Q: How can a small helical protein cover a largely hydrophobic patch while satisfying the charged side chains around it? That is the problem posed by this site on a CdiI immunity protein domain-containing protein from Thermoactinomyces.

The target sequence, possibly a single domain, is: MKNLNIQEVRRLGRDYICAVRAYYDYSFEHSYDNYADVLLDEMLEKEDIFIESALEFFRESMPEDTYQTLKRYWKSTELSLQDRLIDTLLRMAKVPVS

The starting minibinder, 88 residues long, is: MKSYEERAKIYLKLAEKLLKLAEEEPEYDAAYYFLSGFLRKLAKNPEFPDEVYEAAMKALRSILIKNSESPEEGEKKFEEILEEAFSD

Computed backbone of the complex, before any changes:
Amino acid sequence: MKNLNIQEVRRLGRDYICAVRAYYDYSFEHSYDNYADVLLDEMLEKEDIFIESALEFFRESMPEDTYQTLKRYWKSTELSLQDRLIDTLLRMAKVPVS
Amino acid sequence: MKSYEERAKIYLKLAEKLLKLAEEEPEYDAAYYFLSGFLRKLAKNPEFPDEVYEAAMKALRSILIKNSESPEEGEKKFEEILEEAFSD
Repeated sequence: MKNLNIQEVRRLGRDYICAVRAYYDYSFEHSYDNYADVLLDEMLEKEDIFIESALEFFRESMPEDTYQTLKRYWKSTELSLQDRLIDTLLRMAKVPVS
Repeated sequence: MKSYEERAKIYLKLAEKLLKLAEEEPEYDAAYYFLSGFLRKLAKNPEFPDEVYEAAMKALRSILIKNSESPEEGEKKFEEILEEAFSD
């Protein structure tokens, strides 16, 4: 019985990349607005779905310690990510603006 | 020794190279998409330990080796990808 197959993983990957390109193409031509938020949310949702599926599909194609490292950091609650984003925004708020 | 900005540029450059390769070599496209996604996450967060980048590269190398006609061919492809990504 198949849990994952290459054609499903490839389809998810193409959906993800299409969403990435849609977000970036729109963002190059427009100021950040509500539609940019929609594109970003779709991109992030498809990213989670695809990466989690691909990680499990490719598990057998990489060393186990490599898989565990990637899985840990991808599923990381990552406070370090959110904390650093908040820290970066606070540093940017202190930069003088002409 | 690399700054956060230099590491982010490297990650994005490699991620984009993988997307181009996915169009040229569709039999590997899922692997290229997968590692491109990881590299983009690293580029947004270059404070992540270098071990995450090392794991991503080891994963790419291992996937290429496993899905090539021989380990030598997979290794060569991995080296070509890195060489092209870091050439100006």

A: Every structure and outcome here is a computed prediction, untested by experiment. The binder's second helix lays Y33, F34 and F38 across a surface that includes target I17, F50, I51, F58, L70 and W74. Its third helix runs past target M62, T69 and Y73, while binder E23 and D29 form salt bridges with target R21 and R10, respectively. Each variant mutates the template, meaning the best binder so far, and its mutations carry forward only if it beats that template.

Q: What does Y33W+F34I+F38M do in the second helix?

A: It is predicted to impair binding severely. In the template, Y33 covers target G13, R14, I17 and F50, F34 sits among target F50, I51, A54, L55 and F58, and F38 meets target I51, L70 and W74. The variant cannot be placed reliably. All three replacements are hydrophobic, which suggests that shape matters too, though no single mutation can be blamed.

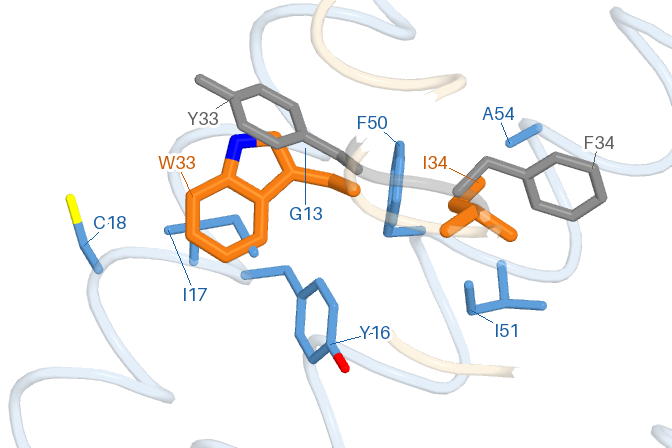
F34I and Y33W overlaid on the template's pose near target I17, F50 and A54, with old side chains gray, new ones orange and target residues blue. Here and below, any dashes link polar atoms that lie close in one sampled model; a bond that most other predictions lack is treated as absent in the text.

Q: And E23D+D29L+F38H?

A: The modelled interaction gets much weaker, with no dependable binding geometry. E23D shortens the acid paired with target R21, D29L removes the charge paired with target R10, and F38H puts a polar ring where phenylalanine meets target I51, L70 and W74. Any of these could contribute.

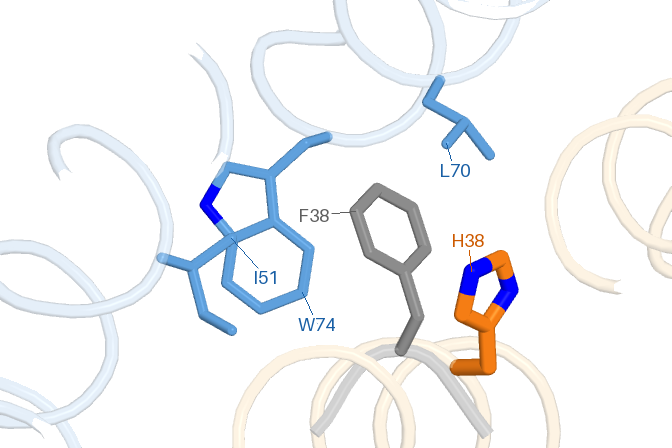
F38H overlaid on the template's pose beside target I51, L70 and W74.

Q: How does E16N+E51R+A55G fare?

A: It comes out far behind in the prediction. The template's E16 only grazes target R21, but in the third helix E51 rests on target T69, and A55 on target T69 and L70. Reversing a charge and introducing a helix-loosening glycine might unsettle that stretch, although the variant's position is too uncertain to tell.

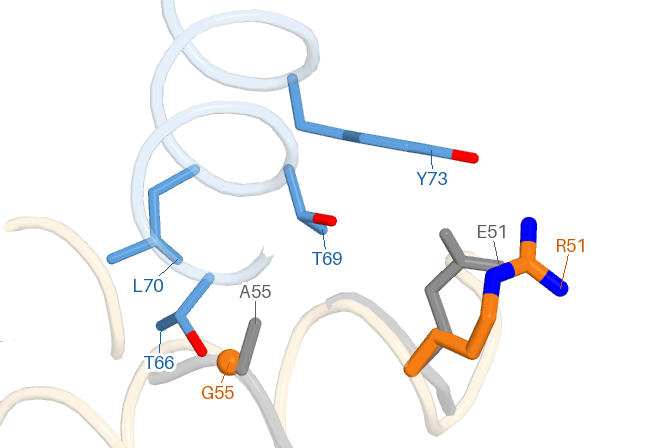
A55G and E51R overlaid on the template's pose near target T66, T69, L70 and Y73.

Q: What about K44A alone, in the second helix?

A: It is a poorer predicted binder. The lysine just brushes target Y24 and M43, whereas alanine contacts target L89. In the adjoining loop, binder N45 gains a hydrogen bond to target Y73 while binder F48 loses its packing against that ring, so the cost may be indirect.

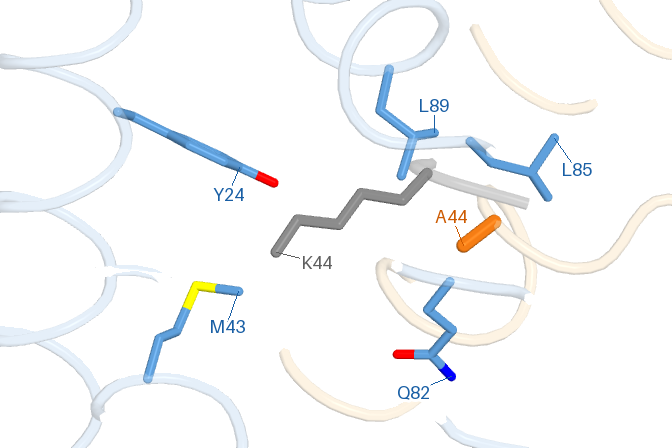
K44A with target Y24, M43, L85 and L89.

Q: What happens with P26V+E47V+V52S?

A: The modelled interaction gets weaker. Binder loop residue P26 makes a backbone hydrogen bond to target R10, which valine hardly reaches. E47V, in another loop, adds contact with target L85 and L89, V52S still meets target Y73, and binder R40 picks up target V20. The added packing may fail to repay the lost hydrogen bond or the more polar side chain at 52.

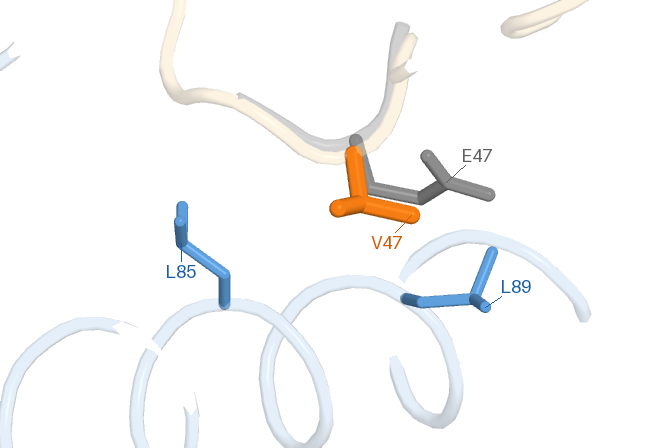
E47V near target L85 and L89, with the template overlaid on the variant's pose.

Q: And the loop mutation N45L?

A: It is predicted to impair binding. Asparagine has no lasting contact with the target, while leucine lies against target Y73. That gain does not explain the result.

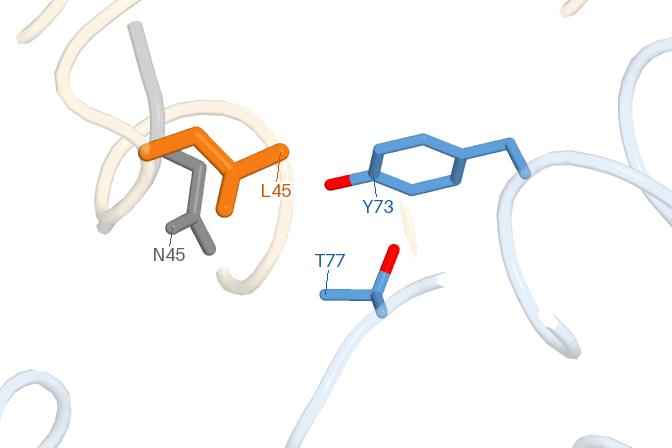
N45L near target Y73 and T77, with the template overlaid on the variant's pose.

Q: What does A55T+K58E+K66S do in the third helix?

A: It gives a far poorer predicted binder that has no reliable placement. In the template, A55 sits against target T69 and L70, K58 lies on target P63, and K66 touches target S61 and hydrogen bonds to the backbone of target E60. Crowding by threonine, the reversed charge and serine's short reach are all possible causes.

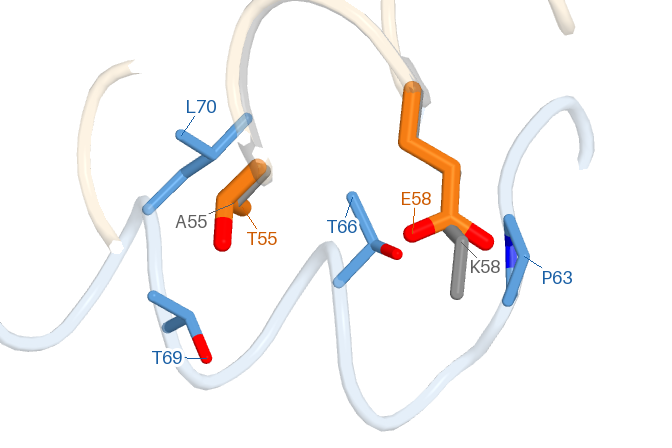
A55T and K58E overlaid on the template's pose near target P63, T66, T69 and L70.

Q: How about K66Y?

A: It comes out behind in the prediction. Tyrosine keeps the contact with target S61 but loses the hydrogen bond to the backbone of target E60. A flexible lysine is probably better at delivering a donor to this target loop.

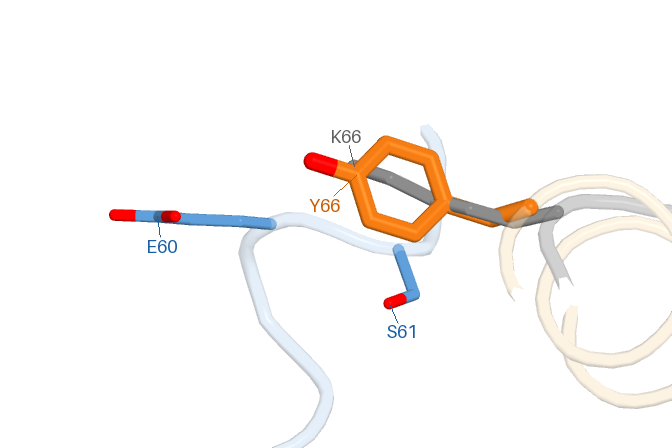
K66Y beside target E60 and S61.

Q: And F48I+K66A+N67E?

A: This is predicted to impair binding greatly, and the variant's position becomes uncertain. Binder F48 normally leans on target Y73, while N67 has no stable partner. Alanine cannot make lysine's hydrogen bond to target E60, which fits the other replacements at 66, but the accompanying mutations may matter as much.

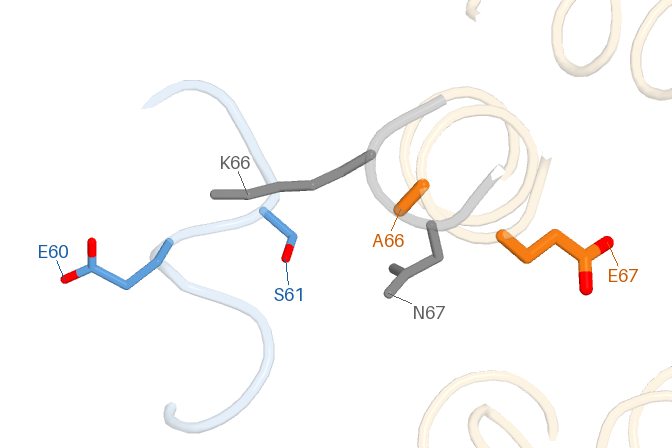
K66A and N67E overlaid on the template's pose near target E60 and S61.

Q: What is the effect of A59V, in the third helix?

A: The modelled interaction gets much weaker. Both side chains touch target M62, but with valine the binder shifts. Binder A55, I63 and K66 lose their packing on target T69, F58 and S61, respectively, although binder K41 gains a hydrogen bond to the backbone of target W74. The likely reading is that a branched side chain props the helix away from the target.

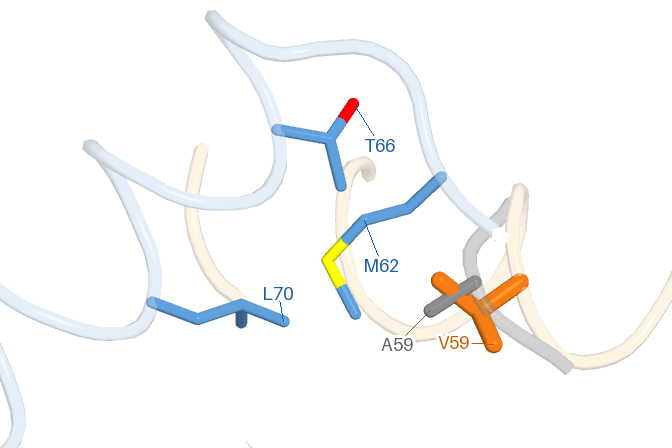
A59V among target M62, T66 and L70.

Q: And G37A, in the second helix?

A: It is predicted to improve binding, and this variant becomes the template. Glycine only skims target Y16, I51 and W74, whereas alanine settles against target Y16 and I51. Binder R40 also gains a hydrogen bond to target Y16. The methyl group plausibly fills a small hydrophobic gap, and alanine generally steadies a helix better than glycine.

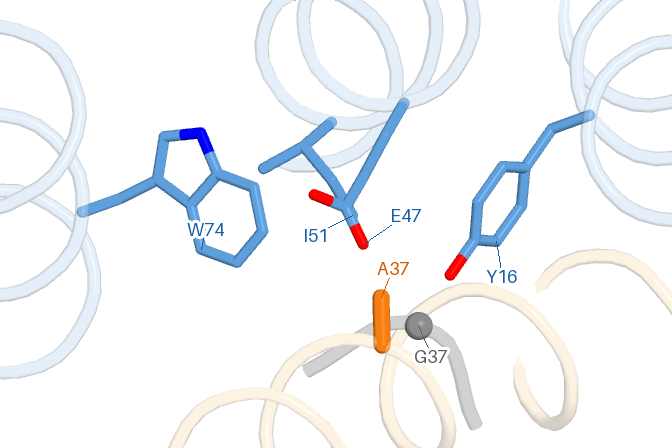
G37A with target Y16, E47, I51 and W74.

Q: What does I63Q do on that template?

A: It makes a poorer predicted binder. This third-helix position trades packing on target F58 for a hydrogen bond to target S61. The hydrogen bonds from binder R40 to target Y16 and from binder K66 to target E60 also disappear. The new polar contact seems insufficient to make up for these losses.

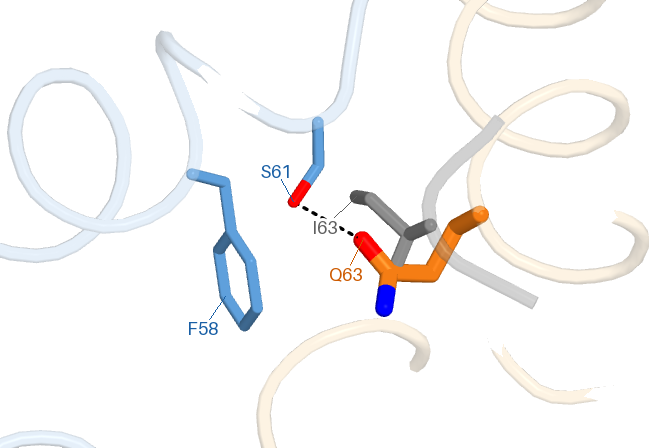
I63Q beside target F58 and S61.

Q: How does F38L+F48M+N67F fare?

A: It comes out far ahead in the prediction, so all three mutations join G37A in the template. Binder F38 spans target I51, L70, Y73 and W74, while the smaller leucine keeps only target L70. F48M moves its contact from target Y73 and T77 to target W74, and N67F gives a previously unengaged third-helix position an aromatic contact with target F58.

Elsewhere, binder L12, A37 and K41 gain target L90, F50 and E47, respectively. Binder F34 loses target I51, K41 loses target Y73, and R40 loses its bond to target Y16. Redistributing hydrophobic bulk may let the helices seat better, but the credit belongs to the combination.

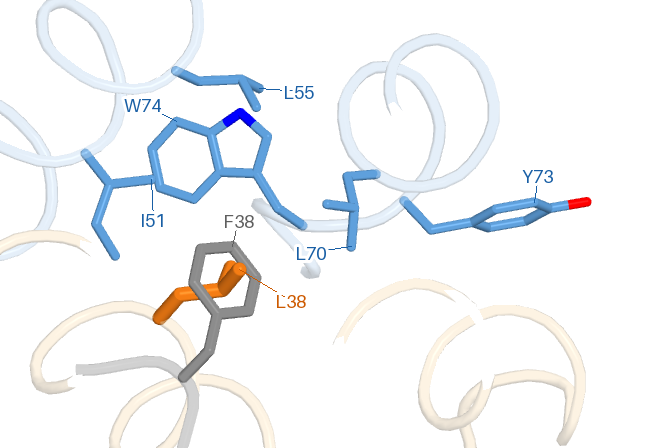
F38L among target I51, L55, L70, Y73 and W74.

Q: What about A8R+I10L+L42Q?

A: It is a much poorer predicted binder. In the first helix, A8 lightly touches target I86, and arginine finds no lasting partner. Binder positions 10 and 42 have no steady target contact before or after. Binder L12 loses target L90 and M48 loses target W74, while L38 gains target I51 and I63 gains target F58. The mutations may disturb the binder's own packing, but the contacts do not establish a cause.

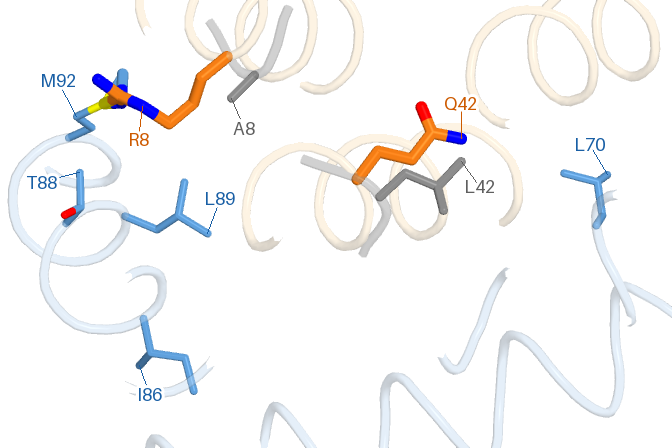
A8R and L42Q with target L70, I86, L89 and M92.

Q: And K44A+D50E+E79R?

A: The modelled interaction gets far weaker. In this template, K44 forms a salt bridge with target E47 and lies against target D87, whereas alanine meets target L85. The binder shifts, its K41 pairs with target E47, and its L12 leaves target L90. Binder positions 50 and 79, in the third and fourth helices, have no stable target partners either way, so losing the lysine is the most visible suspect.

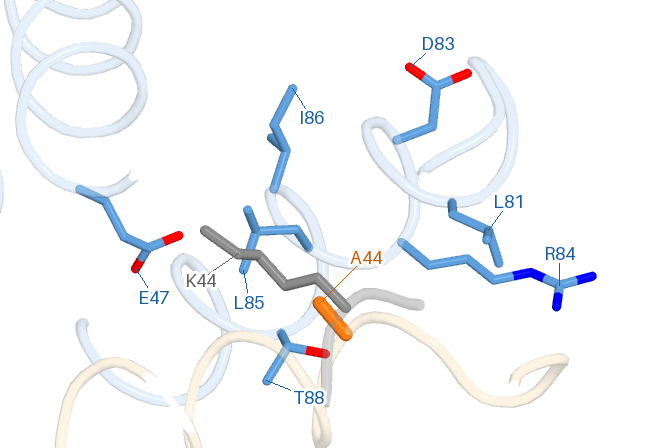
K44A with target E47, D83, L85 and I86.

Q: What comes of F34I+K44D+N45D?

A: It is predicted to impair binding sharply. Binder F34 reaches target F50, A54, L55, F58 and M62, of which isoleucine keeps only A54. K44D gives up target E47 for a salt bridge with target R84 and a hydrogen bond to the backbone of target L85. N45D goes from grazing target S76 to hydrogen bonding with target Y73. The binder moves, and its L12, L19 and A37 lose target L90, I17 and Y16, respectively. The new polar contacts apparently cannot replace that hydrophobic packing.

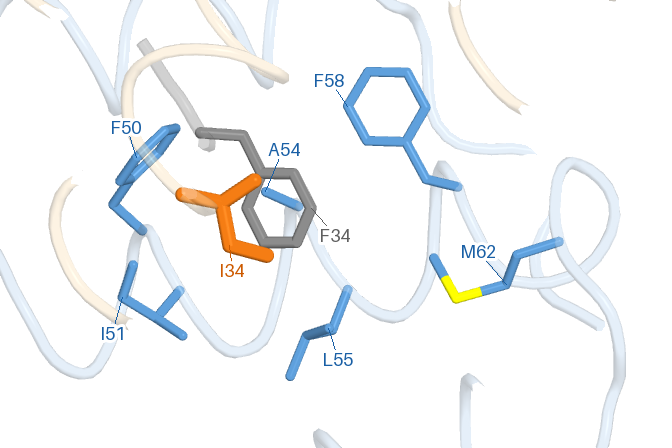
F34I among target F50, A54, L55, F58 and M62.

Q: How about E16P+E23D+A30G?

A: Predicted binding is essentially unchanged, and the template stays. In the binder's first helix, position 16 has no lasting contact and position 23 only brushes target R21, before and after. A30G loosens the packing on target R10. Binder R40 gains target Y16 and I63 gains target F58, perhaps offsetting lost contacts with target L90, M62 and W74. Proline and glycine usually destabilize helices, so this tolerance should not be generalized.

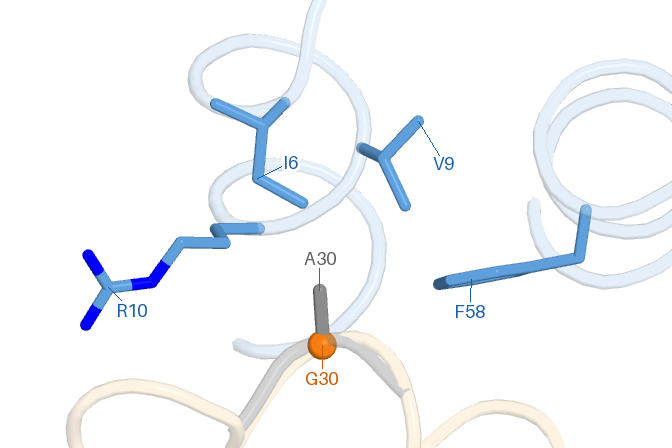
A30G near target I6, V9, R10 and F58.

Q: What does K44A do by itself on the current template?

A: It comes out behind in the prediction. The salt bridge to target E47 and the contact with target D87 give way to packing on target I86, and binder L38 switches from target L70 to target I51. This supports the inference that lysine suits these acidic neighbors. The setback is smaller than with K44A+D50E+E79R, suggesting that one or both of the other mutations add a cost there.

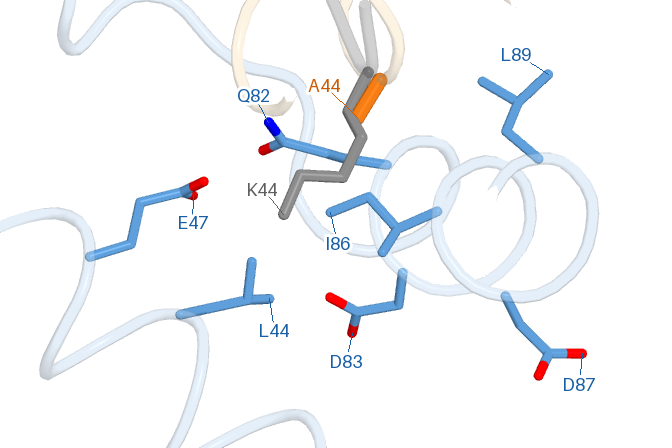
K44A with target E47, I86, D87 and L89.

Q: Which design is best overall?

A: G37A+F38L+F48M+N67F is a far better predicted binder than the starting design, and its interface is modelled with confidence.

Its sequence is: MKSYEERAKIYLKLAEKLLKLAEEEPEYDAAYYFLSALLRKLAKNPEMPDEVYEAAMKALRSILIKFSESPEEGEKKFEEILEEAFSD

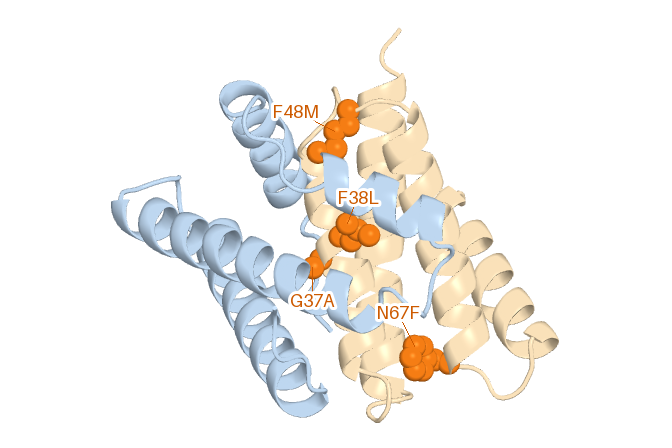
The whole final complex, with the target pale blue, the binder pale orange, and the side chains of G37A, F38L, F48M and N67F as orange spheres.

Q: What does this target want from a binder?

A: The predictions favor a closely fitted hydrophobic face. On the binder's second helix, aromatic Y33 and F34 cover the region around target I17, F50 and F58, though neither is varied alone. Alanine is preferred to glycine at binder 37, against target Y16 and I51, and to valine at binder 59, against target M62. Leucine at 38, methionine at 48 and phenylalanine at 67 are favored as a set, meeting target L70, W74 and F58.

Around that face, the favored binder pairs D29 with target R10, K41 with target D48 and K44 with target E47, and its K66 hydrogen bonds to the target loop at S61. Of these, K44 and K66 have support from single mutations. The predictions argue against replacing those two lysines, adding branched bulk at 59, or putting glutamine at 63 or leucine at 45. An extra contact is not enough to make a mutation favorable, especially when neighboring contacts are lost.